A nanobody against peptidyl-tRNA hydrolase, mutation by mutation

Target, peptidyl-tRNA hydrolase from Bacillales (possibly one domain of it): MDIKQYLLVNKEVELSPGKLAVQTAHTAARFERAVAKGIYPPLFSTDSYEAWVSGEEKKIAVRASQKQMEKLEAEGWICVRDNGHTEVEAGTLTVVISPPLSPEELPGWLKRLQLYK

Starting nanobody, 122 residues: QVQLQESGGGSVQAGGSLKLSCAASGRIDRILIMGWFRQAPGQDREFVATIVLSGRTNYADSVKGRFTISRDNAKNTGYLQMNSLKPEDTAVYYCAALPNYGDSDPSDYVYWGQGTQVTVSS

This is the structural model for those sequences.
Amino acid sequence: MDIKQYLLVNKEVELSPGKLAVQTAHTAARFERAVAKGIYPPLFSTDSYEAWVSGEEKKIAVRASQKQMEKLEAEGWICVRDNGHTEVEAGTLTVVISPPLSPEELPGWLKRLQLYK
Amino acid sequence: QVQLQESGGGSVQAGGSLKLSCAASGRIDRILIMGWFRQAPGQDREFVATIVLSGRTNYADSVKGRFTISRDNAKNTGYLQMNSLKPEDTAVYYCAALPNYGDSDPSDYVYWGQGTQVTVSS
């Protein structure tokens, strides 16, 4: 079973490699803390999560628009906005993260997003 | 630099009602998820309810139909209306929040209130 956690990176924001690395780490840590406290984002499945942590904990980065990411934020997807410490404007939405998703749980719109390169 | 203040706890007879409030203050842009948890003596903290920014709710089975979570996004305040209270609902109730754009310390992403006591007499 190929279960992956998706990192949605804002394609409308220019992030240096170092900033991207920190923002994705920040977002993943935030996801784990929320789940540990019993705060489950949309699409969260305990079965998929347990299977994923028992394996390789695969993650995949994809590109998403600002508008899509703001919609996901409003729906309770775990995310990070930049705090204005670096080259991006304060409060800029940089990364949204999914729970680990099986192929059957993967929404069509998410499947169609381009890989982040 | 995010602080949560609960209020509205107290004592009530079984069958009664209470409304809890949770006011968030500090350096936040918005709160993605607000939630209520509770802890009875000698037990682990348990989930009660959450509400996301768009207003979608989730409830523990033990409180469905009796409790209603709501929020006022303009005031960064959440509420828990508790009806048809039972002695089993006796606990310290904690507000939790997952804000977007909080303080600068990455380790403080889930914020908790200090708790408010709810006591339901039979």

The target belongs to a class of enzymes that free tRNA from stalled peptidyl-tRNA. The site discussed here combines three kinds of surface. Helices supply the basic residues R30, R33 and K37, along with A34, E73, A74 and E75. Loops supply G38, I39, Y40, P41, P42, L43, G76, W77 and N83, and strands supply I78, C79 and R81. It is therefore a patch of mixed charge with a greasy, proline-containing stretch beside it.

Every structure and every outcome below was computed by a prediction model; none was measured at the bench. Residues are numbered sequentially along each chain, not by an antibody scheme. Each trial altered the working design, meaning the best one so far, and a mutation was kept only if the result ranked higher.

1. The first trial was I33K, in CDR1 of the nanobody. The starting design had no placement on the target that the model trusted, so I33 had no contacts that can be described. The mutant was inferior by the score, and the starting design stayed in place. K33 had no reliable placement either. Swapping a greasy side chain for a charged one may have been unhelpful, but no contact confirms it.

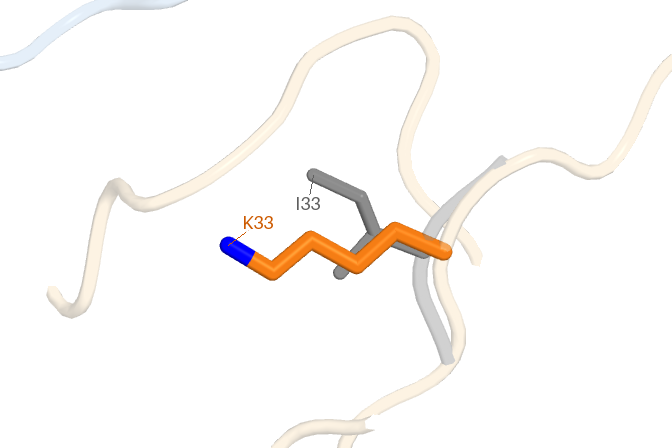
Close-up of I33K, with the old side chain gray, the new one orange, the old binder laid onto the new pose, and no residue of the target (blue in these views) near enough to be drawn. In every panel, a dashed line is a polar contact in that particular model; the text follows the consensus of the predictions, so the two can differ.

2. Two CDR3 mutations came together: Y101F, which removes a hydroxyl, and V110D, which puts an acid where a small greasy residue had been. Neither original residue had a trustworthy contact. Predicted affinity was lower, and both mutations were dropped. The pose remained uncertain, so the result can be neither explained nor assigned to one of the two.

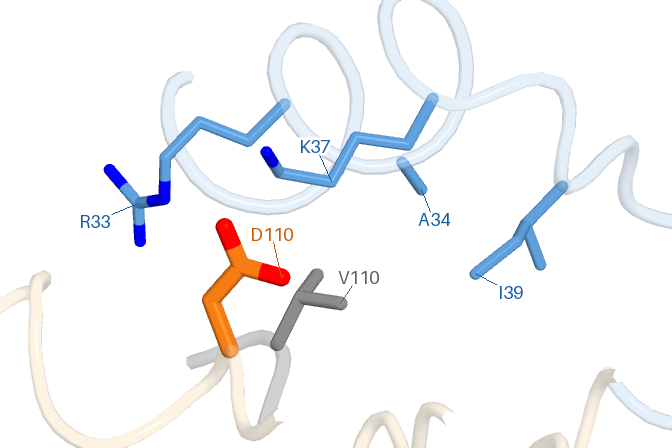
Close-up of V110D, with target residues R33, A34, K37 and I39.

3. S54N enlarged a polar side chain in CDR2, again starting from a residue with no dependable contact. By the score the mutant was inferior, and S54 was retained. N54 gained no reliable placement. Both residues are polar and uncharged, and nothing in the model accounts for the drop.

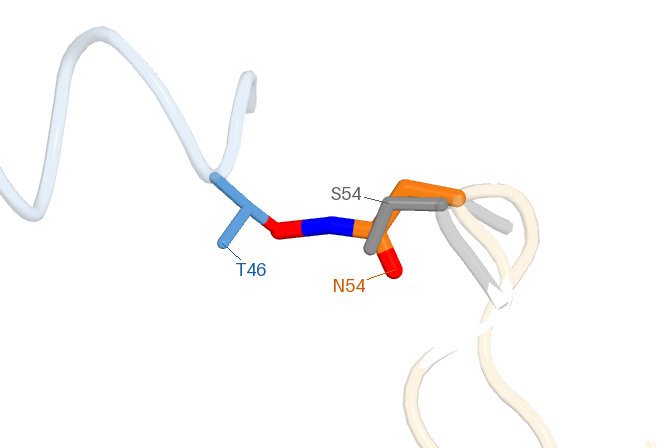
Close-up of S54N, with the old binder laid onto the new pose and target residue T46.

4. L98P changed the start of CDR3, just before P99. L98 had no defined partner on the target. The change lowered predicted affinity, so the working design was still the starting sequence. No confident placement emerged. Proline restricts the backbone, and two in a row may have held the loop in a poor shape, though this is only an inference.

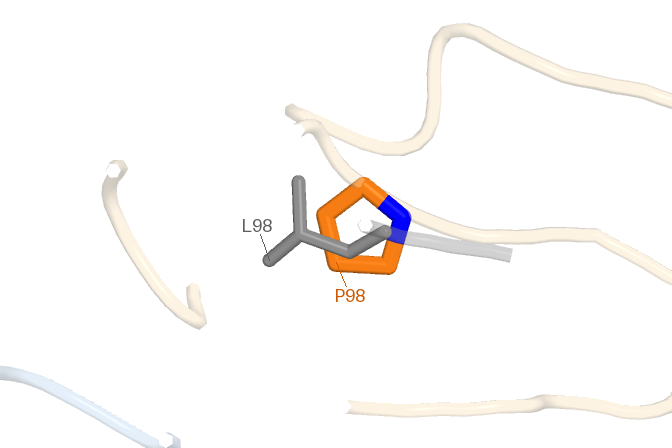
Close-up of L98P, with the old binder laid onto the new pose and no target residue near enough to be drawn.

5. Y101F returned, this time paired with Y109N near the far end of CDR3. Neither tyrosine had a reliable contact beforehand. The double mutant was far superior by the score, and both mutations were carried forward. The nanobody now had describable contacts, with F101 lying against the target's R81 and N109 against R30. A smaller side chain at 109 may have let CDR3 sit closer, but the pair was tested as a unit and neither change can claim the gain.

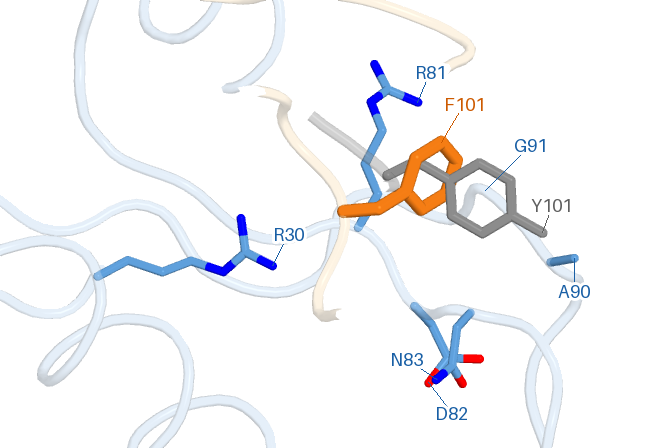
Close-up of Y101F, with target residues R30, R81, D82, N83, A90 and G91.

6. R56V replaced a basic CDR2 residue with a short greasy one. In the working design R56 made only a slight contact with the target's E75. Predicted affinity was essentially unchanged, and R56 stayed. V56 had no lasting contact with the target. The arginine's grip was already weak in this pose, so there was probably little to lose.

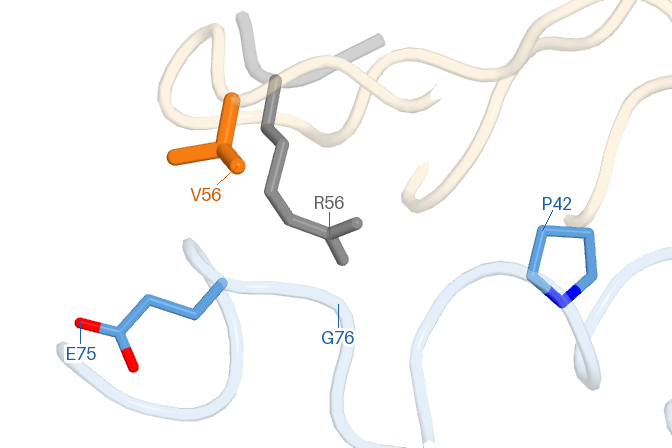
Close-up of R56V, with target residues P42, E75 and G76.

7. L98P was tried again, now on a design with a defined pose. L98 lightly touched A34, I39 and I78, a greasy part of the target. This time the mutant was far inferior by the score, and L98 was kept. The trusted placement disappeared altogether. As before, the likely culprit is proline's stiffness, perhaps together with the loss of leucine's greasy bulk.

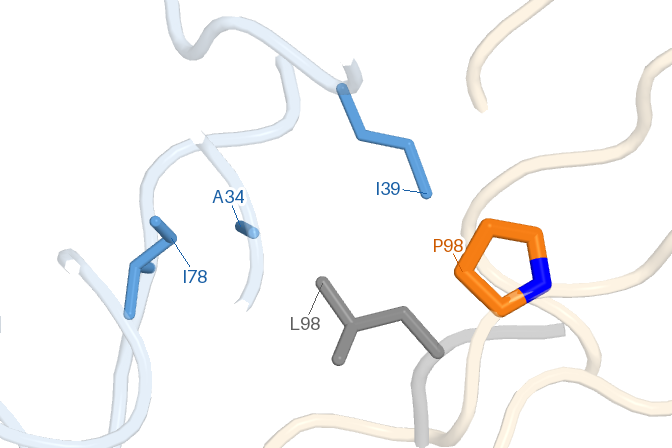
Close-up of L98P, with target residues A34, I39 and I78.

8. V52T in CDR2 was combined with N100D in CDR3. V52 rested against E75 and G76, while N100 formed a hydrogen bond with E73. Predicted affinity was much lower, and neither mutation was kept. Confidence in the pose was lost, leaving no new contacts to describe. An aspartate facing E73 would set two negative charges near each other, a plausible source of trouble, but the share due to V52T is unknown.

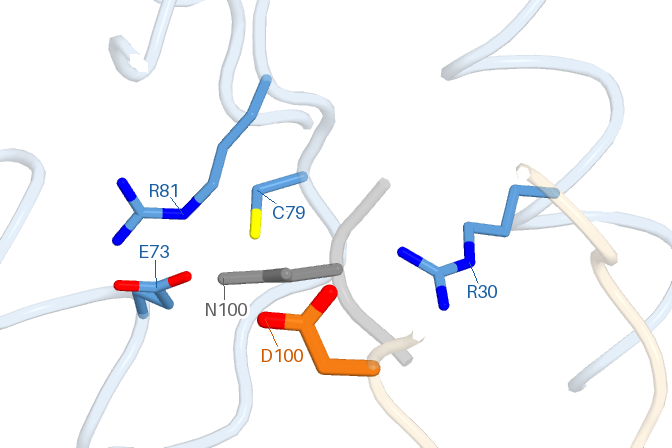
Close-up of N100D, with target residues R30, E73, C79 and R81.

9. G102H gave a side chain to a bare glycine in CDR3. G102 had only grazed the target's R30 and R81. The mutant was superior by the score and became the working design. H102 lay against R81, and nearby F101 now reached H26 and R30, while F37 in the framework met G38. A salt bridge between the binder's D108 and the target's K37 was lost. The simplest reading is that the imidazole ring supplied surface that glycine lacks.

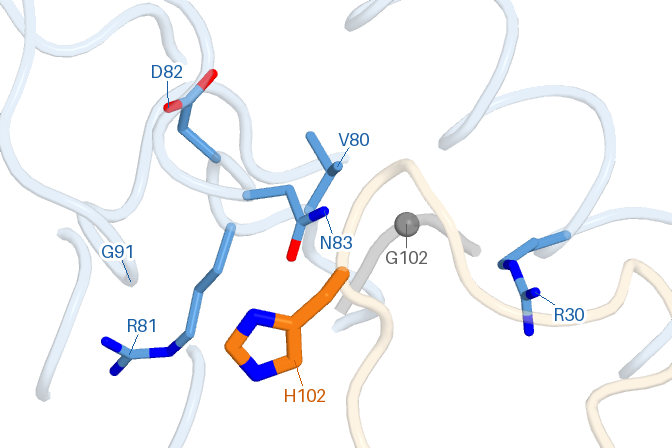
Close-up of G102H, with target residues R30, V80, R81, D82, N83 and G91.

10. N58W put a large aromatic residue at the end of CDR2, where N58 had no stable contact with the target. Predicted affinity was higher, and W58 was carried forward. The new side chain covered P41, P42 and L43. Elsewhere, L32 settled against I78 and I33 against Y40, and the backbone of P99 hydrogen-bonded to R30, while L98 left I39 and I78. A broad, greasy ring suits a surface of prolines and leucine far better than a small polar amide, which probably explains the gain.

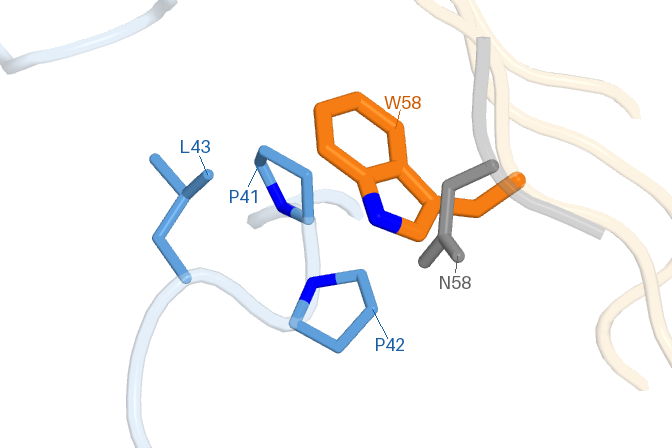
Close-up of N58W, with target residues P41, P42 and L43.

11. L32N exchanged a greasy CDR1 residue for a polar one. L32 had been lying against E73, G76 and I78. The score barely distinguished the two designs, and L32 remained. The side chain of N32 hydrogen-bonded to the backbone of the target's W77. That new bond may have offset the greasy contact given up.

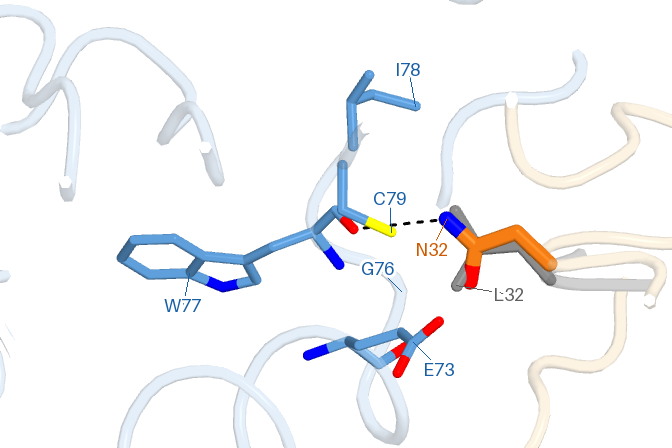
Close-up of L32N, with target residues E73, G76, W77, I78 and C79.

12. G35R placed a long, charged side chain at the end of CDR1, where G35 had only brushed I39. The mutant was far inferior by the score, and the glycine was retained. R35 did find partners: its side chain hydrogen-bonded to the backbone of G38 and lay along I39. Meanwhile L32 lost I78, I33 lost Y40 and F37 lost G38. So large a residue in place of glycine probably crowded its neighbors, at a cost its own contacts did not repay.

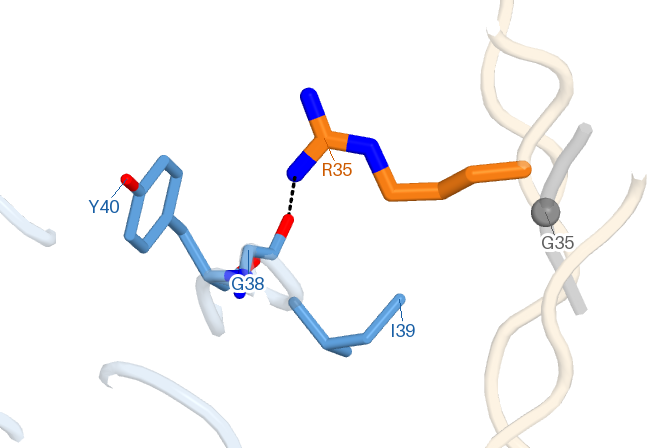
Close-up of G35R, with target residues G38, I39 and Y40.

13. S104G removed a small polar side chain from CDR3. S104 had touched N83 only lightly. Predicted affinity was practically the same, and S104 stayed. G104 had no stable contact, but neighboring D103 gained hydrogen bonds to H26, R81 and N83, while contacts of L32, I33 and L53 in the other loops were lost. These shifts may roughly have cancelled out.

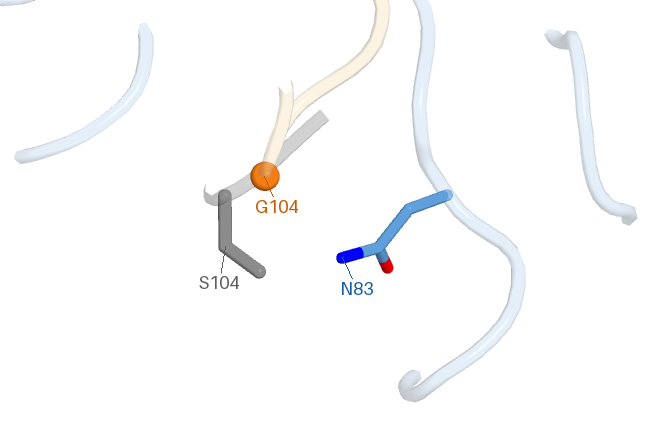
Close-up of S104G, with target residue N83.

14. D29R reversed the charge at the start of CDR1. D29 made slight contact with the target's R81. No meaningful difference in score resulted, so D29 was retained. R29 touched N83 instead, just as lightly. With so little contact before or after, the position probably lies too far out for its charge to matter much.

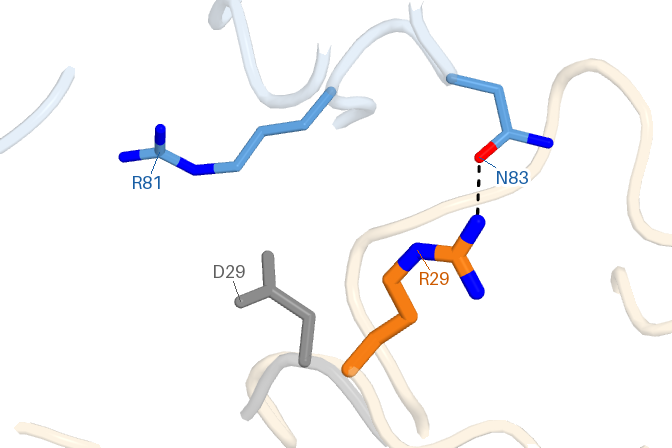
Close-up of D29R, with target residues R81 and N83.

15. P99A was joined by N109Y, which restored the starting residue at 109. The backbone of P99 hydrogen-bonded to R30, and N109 lightly touched R33. Predicted affinity was lower, and both mutations were rejected. A99 lost its contact. Y109 made many: its side chain hydrogen-bonded to the backbone of A29 and R30 and lay against R30 and R33. Those additions did not rescue the design, and the pairing hides which change did the harm.

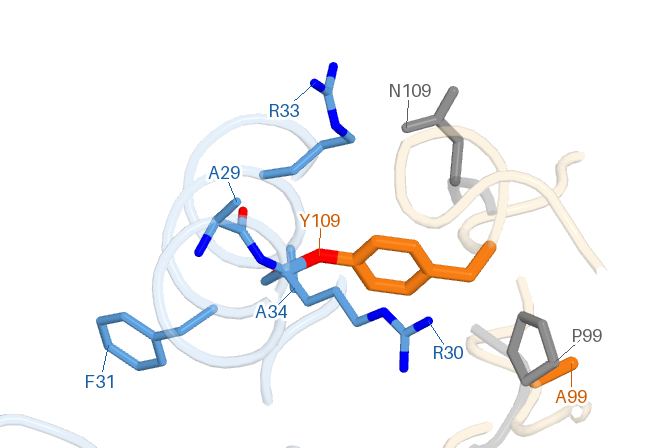
Close-up of N109Y and P99A, with target residues A29, R30, F31, R33 and A34.

16. I33L, a subtle change of shape in CDR1, came with W58E, a drastic one in CDR2. I33 was in contact with I39, Y40 and P41, and W58 with P41, P42 and L43. The pair was far inferior by the score, and the working design stood. L33 kept only I39, and E58 had no stable contact. D108 regained its salt bridge with K37, but T50 lost P41 and L53 lost E73. A charged glutamate is a poor substitute for tryptophan on a greasy surface, though I33L may have contributed.

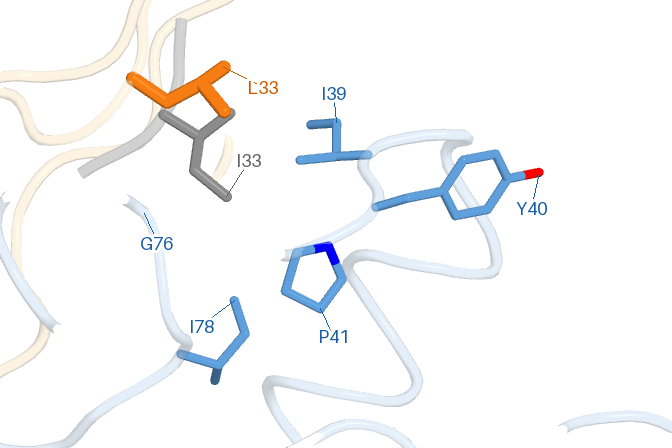
Close-up of I33L, with target residues I39, Y40, P41, G76 and I78.

17. V52K replaced a compact greasy CDR2 residue with a long basic one. V52 sat against P41, E75 and G76. Predicted affinity fell sharply, and valine was kept. K52 lay against L43 and E75, and its side chain hydrogen-bonded to the backbone of E75. However, P41 and G76 were given up, and T50 and L53 lost contacts too. Attraction to an acidic neighbor apparently did not make up for losing valine's compact, greasy fit.

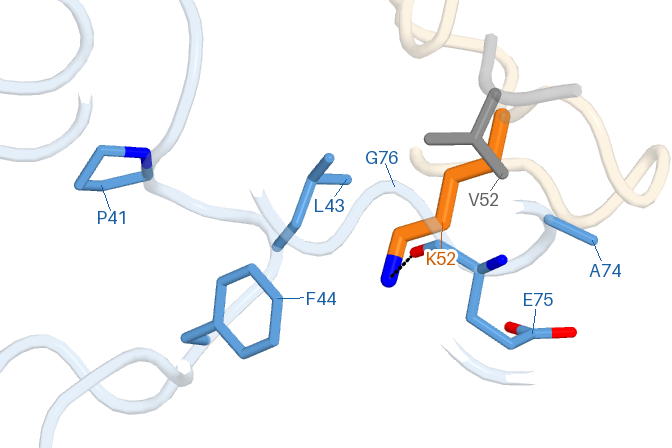
Close-up of V52K, with target residues P41, L43, F44, A74, E75 and G76.

18. H102D and S104H together moved the histidine two places along CDR3 and left an acid behind. H102 now touched R81 and N83 only slightly, and S104 touched N83 just as lightly. The score was about level, and neither mutation was adopted. D102 grazed N83, while H104 both lay against N83 and hydrogen-bonded to it. The better contact at 104 may have balanced whatever was lost at 102, but the two were not separated.

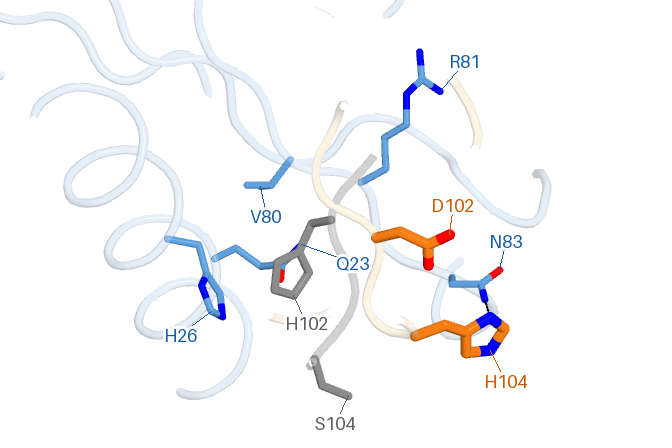
Close-up of H102D and S104H, with target residues Q23, H26, V80, R81 and N83.

19. I33M swapped one greasy CDR1 side chain for a more flexible one, and N109D added a negative charge in CDR3. I33 touched I39, Y40 and P41, and N109 touched R33 slightly. The double mutant was inferior by the score, and both original residues stayed. M33 kept all three contacts and added G76, while D109 formed a salt bridge with K37. On contacts alone this should have looked good; the model's contacts do not explain the drop.

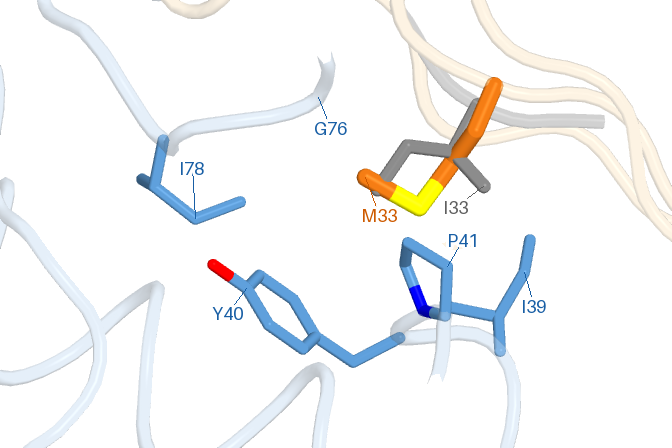
Close-up of I33M, with target residues I39, Y40, P41, G76 and I78.

The best design overall was therefore the one reached in trial 10, carrying Y101F, Y109N, G102H and N58W. It ranked far above the starting nanobody, and its pose was predicted with confidence.

Final design: QVQLQESGGGSVQAGGSLKLSCAASGRIDRILIMGWFRQAPGQDREFVATIVLSGRTWYADSVKGRFTISRDNAKNTGYLQMNSLKPEDTAVYYCAALPNFHDSDPSDNVYWGQGTQVTVSS

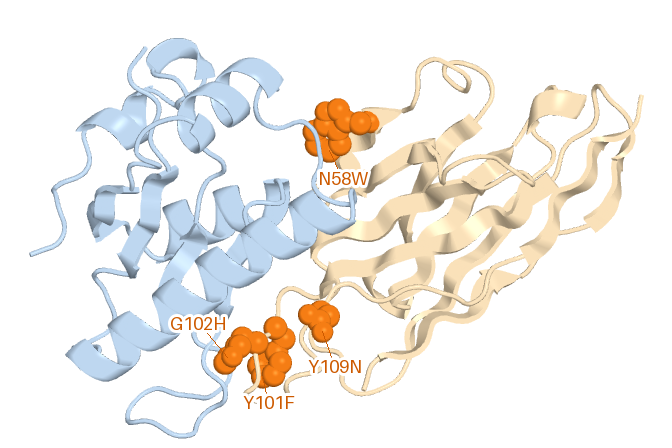
The whole final complex, with the target pale blue, the binder pale orange, and the side chains that differ from the start shown as orange spheres.

In this model, CDR2 runs along the loops and the acidic helix end: W58 covers P41, P42 and L43, V52 sits on P41, E75 and G76, and L53 and S54 pair with A74 through their backbones. In CDR1, I33 meets I39, Y40 and P41, and R30 forms a salt bridge with the target's E73. CDR3 adds the hydrogen bond from N100 to E73 and the P99 backbone bond to R30, while V110 rests on K37 and I39.

What the predictions favor for this target is, first, greasy side chains facing its greasy loops. Position 58 wants a large aromatic residue, the clearest single gain in the run. Position 52 wants something compact and greasy: lysine alone was much worse, and threonine was too, though alongside N100D. Isoleucine looks best at 33, but leucine and methionine were tested only in pairs, and lysine only before there was a trusted pose.

Second, the loops need the right shape. Position 98 favors leucine over proline, which lost twice, and position 35 favors glycine over arginine. At 109, asparagine was part of the largest gain, and both tyrosine and aspartate accompanied losses, always with a second mutation present. Phenylalanine at 101 helped only in company with Y109N. Histidine at 102 beat glycine, yet aspartate there, with S104H, did about as well, so the histidine may not be essential.

Third, polar partners should match the target's charges. Keeping N100 neutral beside E73 seems prudent, although N100D was never tried alone. Positions 29, 32 and 104 tolerated change, as did 56 before W58 was in place, which makes them reasonable places to vary for other reasons.

What to avoid is bulk or charge forced into the close-fitting positions 35 and 52, and proline at 98. Counting contacts is also a poor guide: several mutants gained hydrogen bonds or a salt bridge and still ranked lower, so a new contact is worth having only if the rest of the interface stays in place.